Interviewer: The binder covers a largely helical surface of a helix-turn-helix transcriptional regulator from Pyramidobacter piscolens.

The target is: MLEAKRVFSLRLRKARQAAGMTQRETAEALNMGVRHYQDLEAGRTLSSVGGIMSIADLFDLSTDYLLGRTNHI

The starting antibody Fv is: VH: QVQLQQSGPELVKPGVSVKISCKASGYTFTDYVMYWVKQRPGQGLEWIGWIWPDDGLVKYNEKFKGKATLTADTSSSTASMQLSSLTSEDSAVYFCARPDPSNKFYWGQGTSVTVSS VL: DIVLTQSPASLAVSLGQRATISCRASESNSYFIPYKVNWYQQKPGQPPKLLIYRNSNLQSGIPARFSGSGSRTDFTLTINPVEADDVATYYCQQFIPTNFTFGSGTKLEIK

Predicted starting complex, target first:
Amino acid sequence: MLEAKRVFSLRLRKARQAAGMTQRETAEALNMGVRHYQDLEAGRTLSSVGGIMSIADLFDLSTDYLLGRTNHI
Amino acid sequence: QVQLQQSGPELVKPGVSVKISCKASGYTFTDYVMYWVKQRPGQGLEWIGWIWPDDGLVKYNEKFKGKATLTADTSSSTASMQLSSLTSEDSAVYFCARPDPSNKFYWGQGTSVTVSS
Amino acid sequence: DIVLTQSPASLAVSLGQRATISCRASESNSYFIPYKVNWYQQKPGQPPKLLIYRNSNLQSGIPARFSGSGSRTDFTLTINPVEADDVATYYCQQFIPTNFTFGSGTKLEIK
């Protein structure tokens, strides 16, 4: 669980930066608050299943990649 | 200061492969994604893909899947792109480029690849 | 996929006058993300040089006669007044989550 939060937060940040988006822009695209998004990126919390799926869709990534089960997007 | 130094020009025959490199300095290589961009003579700019150097994660423009292979060597701070099965369509200048959080780009000087029989 | 269409493809402008270059993004995004554009100048044999980032921010070291405006799908680069050193090709560029896209390019000449 702690390892999953760490991998998720890192891969979320990398996806956002590769897409050229700010944290605020990403939070808006995901229909969530900026503070909540920042907590996800900082590894302070893990997203819901629905949130993980929305992030995967936004960035065209697999959920397995986001959760650290594979290194392939 | 951020610098991206690319390898020199390549003159190659059709059907072979070429590998071009982009050596980064002036920043922490593993902290930033590296983009690759193609520009044919007299044409516009076309995105090839990007790579995260820290774990080798890549994303390709669909047009370049199977053509380009992106790699990174963290010990030498060098990103590389291999172009396979070269044709005249692959004759171009290829750039590496590194974005920053404000969407600015630092560009390499470009590497000319010429495919001729 | 987002396509960036620039107009005109080429234009000729007298020294001291205004040049206006348009960039239009296709509307294929269901996420309501307010995409931003960068503007680049490119001279033959050189990599692109950043002029304007995120629609309207002037890059350090770029003269104030370059300006950018626009939002959503319609963006504009303005050069006023045009100088001889401005002969180049100009590109808009947009980050998007699934793709990194350049405009078709606009060649500026002095008439």

How do they meet?

Designer: All structures and binding outcomes here are computed, not measured. With each chain numbered sequentially, VH surrounds target A18 and forms salt bridges with target K14 and D60. VL covers target A19, A29, L58 and F59.

Interviewer: What consequence does VH V33P/VL I96H have for binding?

Designer: Predicted binding is essentially unchanged. VH proline rests against target A18 as valine does, and VL histidine, like isoleucine, only grazes target A19. The starting design stays.

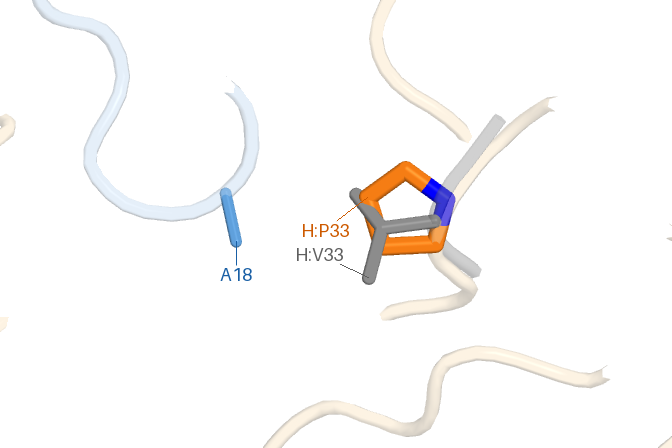
VH V33P beside target A18, with the old side chain gray, the new one orange and target residues blue. Dashes in these pictures mark polar contacts in a single prediction; some don't hold up in repeat predictions, and the text doesn't count them.

Interviewer: How do you rate VH W52F/VL Y31F/VL P34Y/VL P97G?

Designer: Most likely very beneficial, and it becomes the best design so far. VL F31 adds target A29 and D57 to the tyrosine's L58 contact. VL Y34 lies against target E28 and A29, where proline only brushed E25. VL G97 loosens contact with target L58 and F59, and VH F52 keeps target K14 but loses Q17. The pose shifts, and VL Y35 gains a hydrogen bond to the target L58 backbone. Broader aromatic coverage may explain the gain, but no swap is isolated.

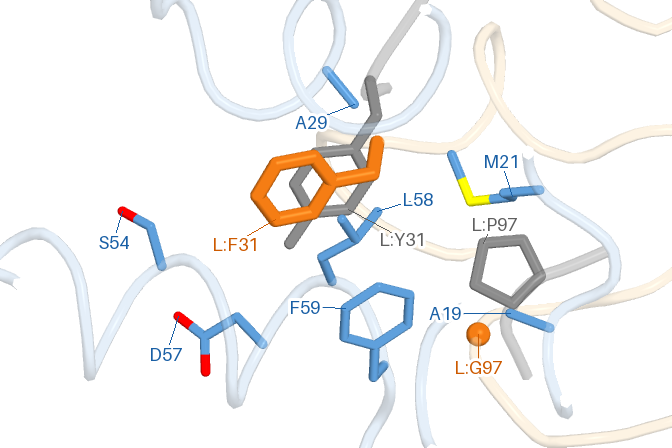
VL Y31F/P97G near target A29, D57, L58 and F59.

Interviewer: Which way does binding move with VH F52L/K59S?

Designer: Sharply downward in the prediction, with no reliable placement for the variant. Leucine removes the ring against target K14, and serine cannot replace lysine's salt bridge to target D60. Either loss could matter.

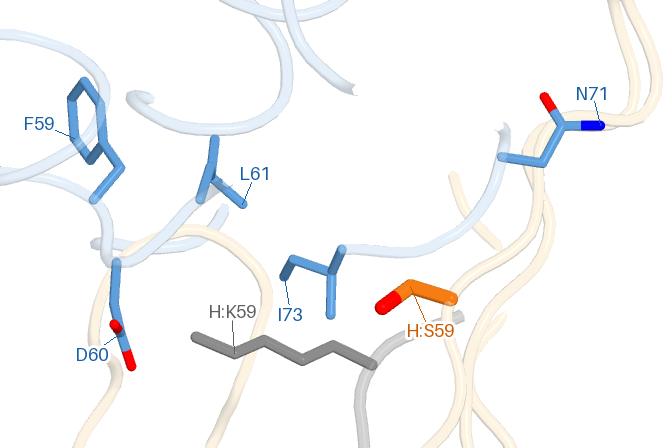
VH K59S near target D60 and I73.

Interviewer: What does VL F31P/Y34W do to the strength of the complex?

Designer: It is predicted to weaken it greatly, leaving no dependable pose. The original rings in this CDR-L1 loop cover target E28, A29, D57 and L58. Proline may distort the loop, and tryptophan may be too bulky.

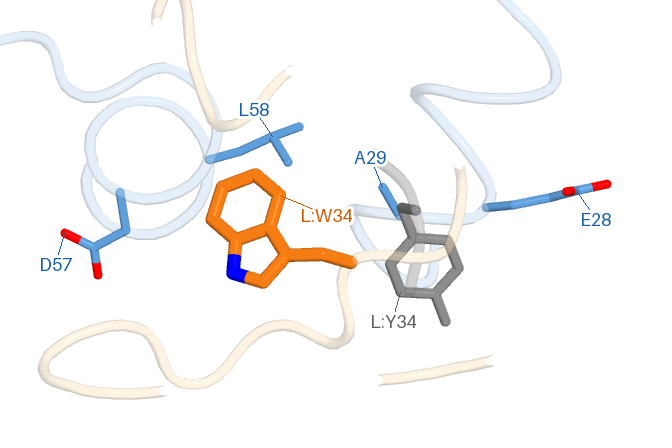
VL Y34W near target E28 and A29.

Interviewer: What follows from VH P99L/VL F95Q?

Designer: Predicted binding becomes stronger, making this the best design so far. VL Q95 keeps phenylalanine's contact with target A19, gives up G20 and hydrogen-bonds to the target A18 backbone. Neither residue at VH 99 touches the target steadily here. Satisfying a backbone polar group may help, though contacts also change elsewhere, including a lost salt bridge from VL K36 to target E25.

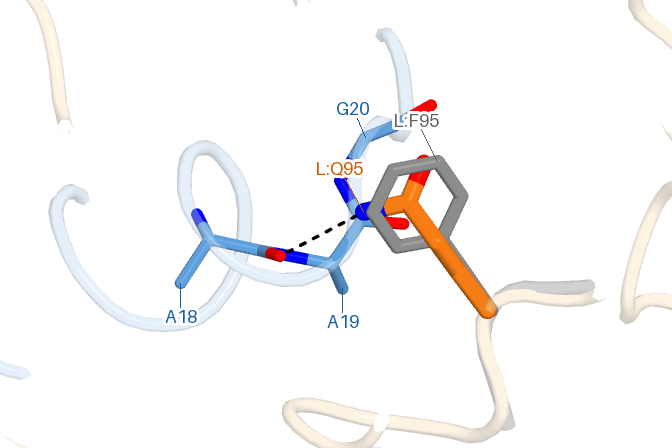
VL F95Q beside target A18, A19 and G20.

Interviewer: Your rating of VH F52Y/VL N29Y/VL Y34V/VL N99Y?

Designer: Very harmful, most likely, and the pose is unresolved. In the best design so far, VL N29 hydrogen-bonds to the target D57 backbone and VL N99 to target D60. Tyrosines may not fit those short links. Valine also removes the ring over target A29, while VH F52 gains a hydroxyl beside target K14 and Q17.

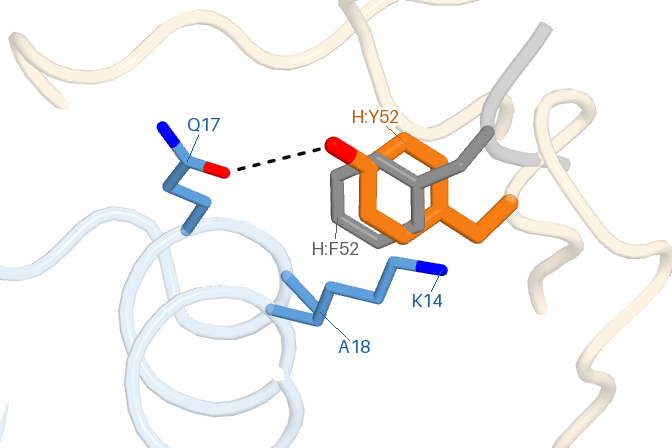
VH F52Y beside target K14, Q17 and A18.

Interviewer: In which direction does VH Y35D/VH F52L/VH L57N/VL Q95P take binding?

Designer: Steeply downward, as modelled, with no trustworthy pose. The swaps remove the VH Y35 and VL Q95 side chains that hydrogen-bond to the target A18 backbone. They also shrink the hydrophobic cover over target K14. The blame cannot be divided.

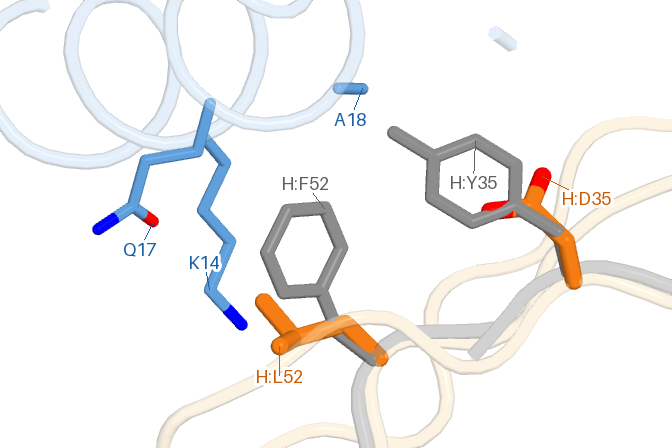
VH F52L/Y35D near target K14, Q17 and A18, with the variant laid onto the earlier design's pose.

Interviewer: How does VH D31S/N103G affect the complex?

Designer: It is predicted to strengthen it, and this becomes the best design so far. VH 31 has no steady contact before or after. VH G103 grazes target G20, while the asparagine had no lasting contact. Elsewhere VL T98 gains target F59, and VL N29 loses its hydrogen bond. Glycine may let CDR-H3 settle closer, but the contacts explain little.

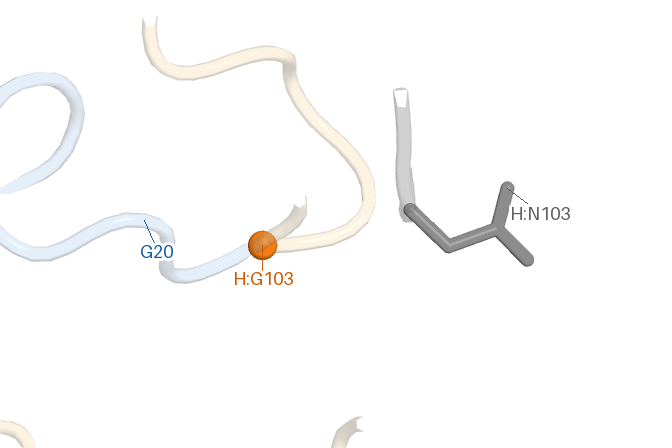
VH N103G near target G20, with the old binder laid onto the new pose.

Interviewer: What consequence does VL F31Y/Y34M have?

Designer: Predicted binding becomes weaker. VL Y31 keeps target L58 but loses A29 and D57, and VL M34 leaves target E28 and A29 for M21. VL Y35 also loses its backbone hydrogen bond. Uncovering target A29 is a plausible cost.

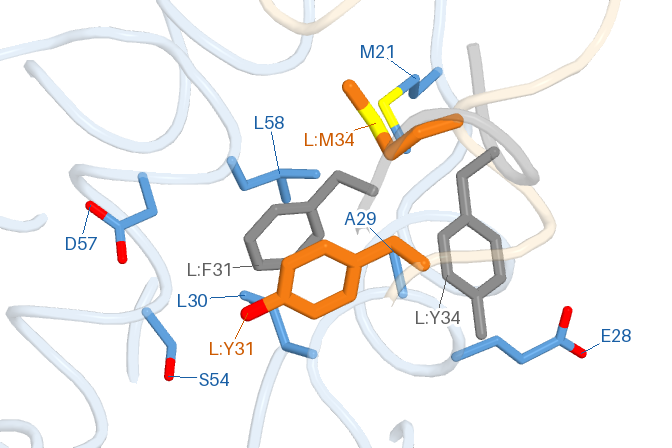
VL F31Y/Y34M near target M21, E28, A29, D57 and L58.

Interviewer: How would you rate VH G103N/VL S30R/VL Q95L/VL F100W?

Designer: Harmful, most likely. VL R30 adds a salt bridge to target D57 and a hydrogen bond to S54, which serine lacked, and VH N103 presses against target G20. But VL L95 loses target M21, VL W100 loses target A19, and VL R54 loses its hydrogen bond to the target G20 backbone. Those central losses seem to outweigh the exposed salt bridge.

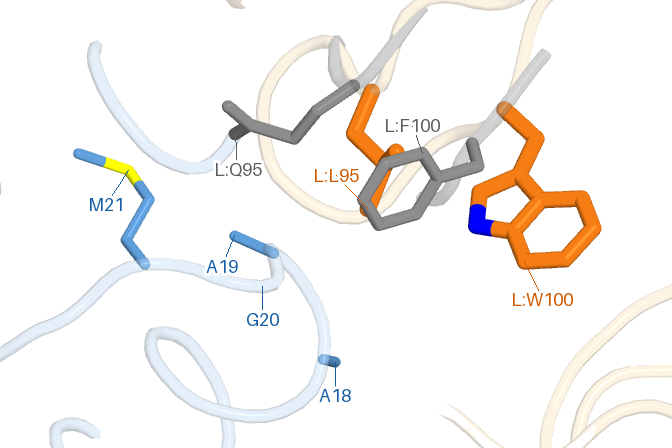
VL Q95L/F100W near target A19, G20 and M21.

Interviewer: Which way does binding go with VH Y35S/F52Y?

Designer: Far downward, by prediction. VH Y52 keeps target K14 and hydrogen-bonds to Q17, but loses A18. VH S35 no longer reaches the target A18 backbone. The new hydrogen bond apparently cannot make up for loosening that grip.

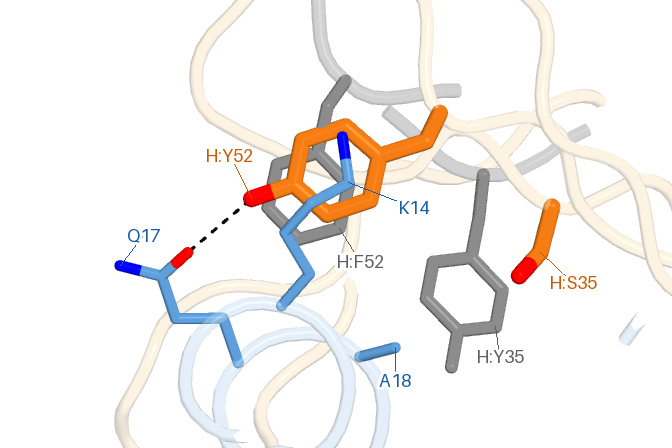
VH F52Y/Y35S around target K14, Q17 and A18.

Interviewer: What does VL G97D/F100Y do to the complex?

Designer: It weakens it greatly in the model. Glycine lies lightly against target L58, F59 and D60, whereas aspartate brings a negative charge close to D60, probably causing repulsion. VL Y100 loses target A19, and the hydrogen bonds from VL Y35 and T98 to the target backbone disappear.

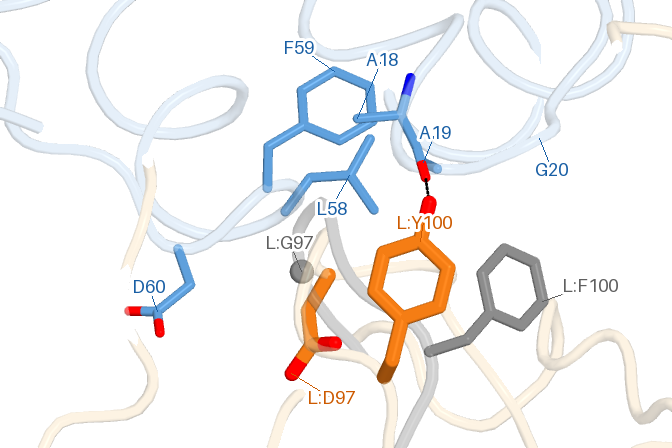
VL G97D/F100Y near target A19, L58, F59 and D60.

Interviewer: What follows from VH L99M/VL Y35N?

Designer: Predicted binding becomes much weaker. In the best design so far, VH L99 touches target A18 and G20, but methionine keeps only G20. VL N35, probably too short, loses tyrosine's contact and hydrogen bond with target L58. The VL T98 backbone link to target F59 also goes.

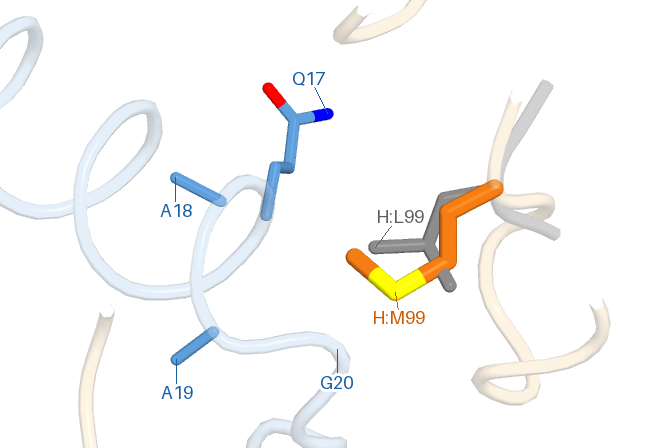
VH L99M beside target A18 and G20.

Interviewer: And your rating of VL N55A/Q95L?

Designer: Most likely very harmful. VL 55 has no steady target contact either way, and VL L95 again keeps target A19 but loses M21. Glutamine may suit this spot beside polar backbone better, though the contacts hardly explain so large a drop.

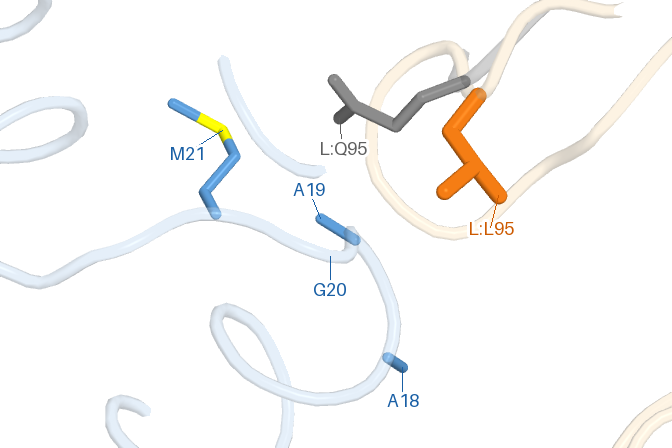
VL Q95L near target A19 and M21.

Interviewer: Where does VH W50V/VH D55V/VL F31Y/VL G97H send binding?

Designer: Sharply downward, as computed, and no credible pose emerges. The valines remove the VH ring against target A18 and I73 and a salt bridge to target K14. VL Y31 adds a hydroxyl near target L58, and histidine may crowd the space glycine leaves beside target F59.

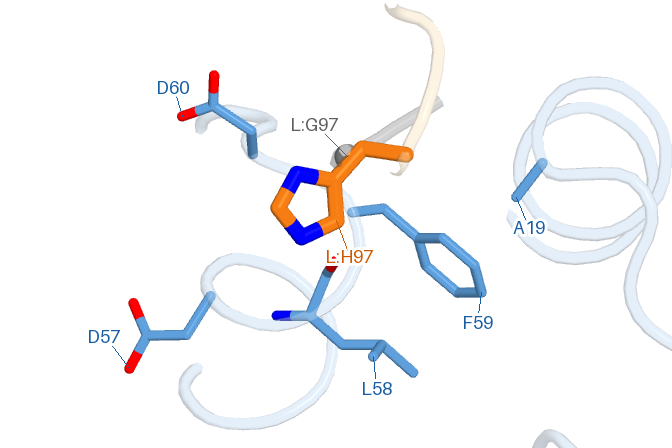
VL G97H near target L58, F59 and D60.

Interviewer: Which candidate is best overall?

Designer: The one carrying VH D31S/W52F/P99L/N103G and VL Y31F/P34Y/F95Q/P97G. It has a confidently modelled interface and is predicted to bind far better than the start.

Its sequence is: VH: QVQLQQSGPELVKPGVSVKISCKASGYTFTSYVMYWVKQRPGQGLEWIGWIFPDDGLVKYNEKFKGKATLTADTSSSTASMQLSSLTSEDSAVYFCARLDPSGKFYWGQGTSVTVSS VL: DIVLTQSPASLAVSLGQRATISCRASESNSFFIYYKVNWYQQKPGQPPKLLIYRNSNLQSGIPARFSGSGSRTDFTLTINPVEADDVATYYCQQQIGTNFTFGSGTKLEIK

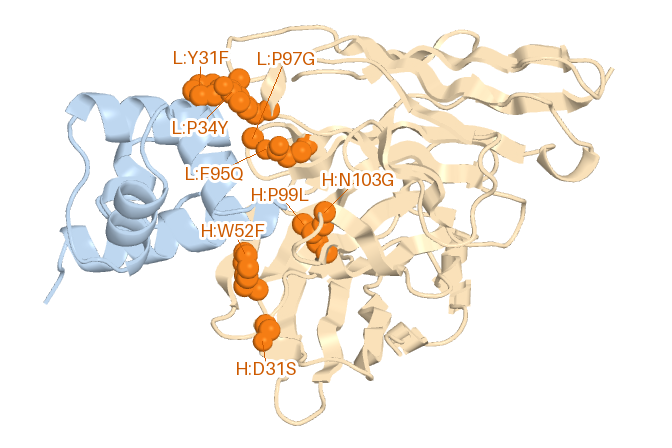
The whole final complex, with the target pale blue, the binder pale orange and side chains that differ from the start as orange spheres.

Interviewer: What does this target want from a binder?

Designer: The predictions favor close cover of target A18 and A19, supplied by hydrophobic VH W50, F52 and L99 and VL F100, with polar VL Q95 alongside. They favor acidic VH D54 and D55 at target K14, basic VL R54 at target E25, and aromatic VL F31 and Y34 over target A29. Tyrosines at VH 35 and VL 35 reach the target backbone at A18 and L58, while VL T98 pairs with the target F59 backbone. Glycine appears to suit VL 97 and VH 103.

They disfavor shortening those tyrosines, placing an acid at VL 97 beside target D60, leucine at VL 95, and enlarging VH F52 or VL F31 and F100. Because the swaps come in groups, each single-position preference remains an inference.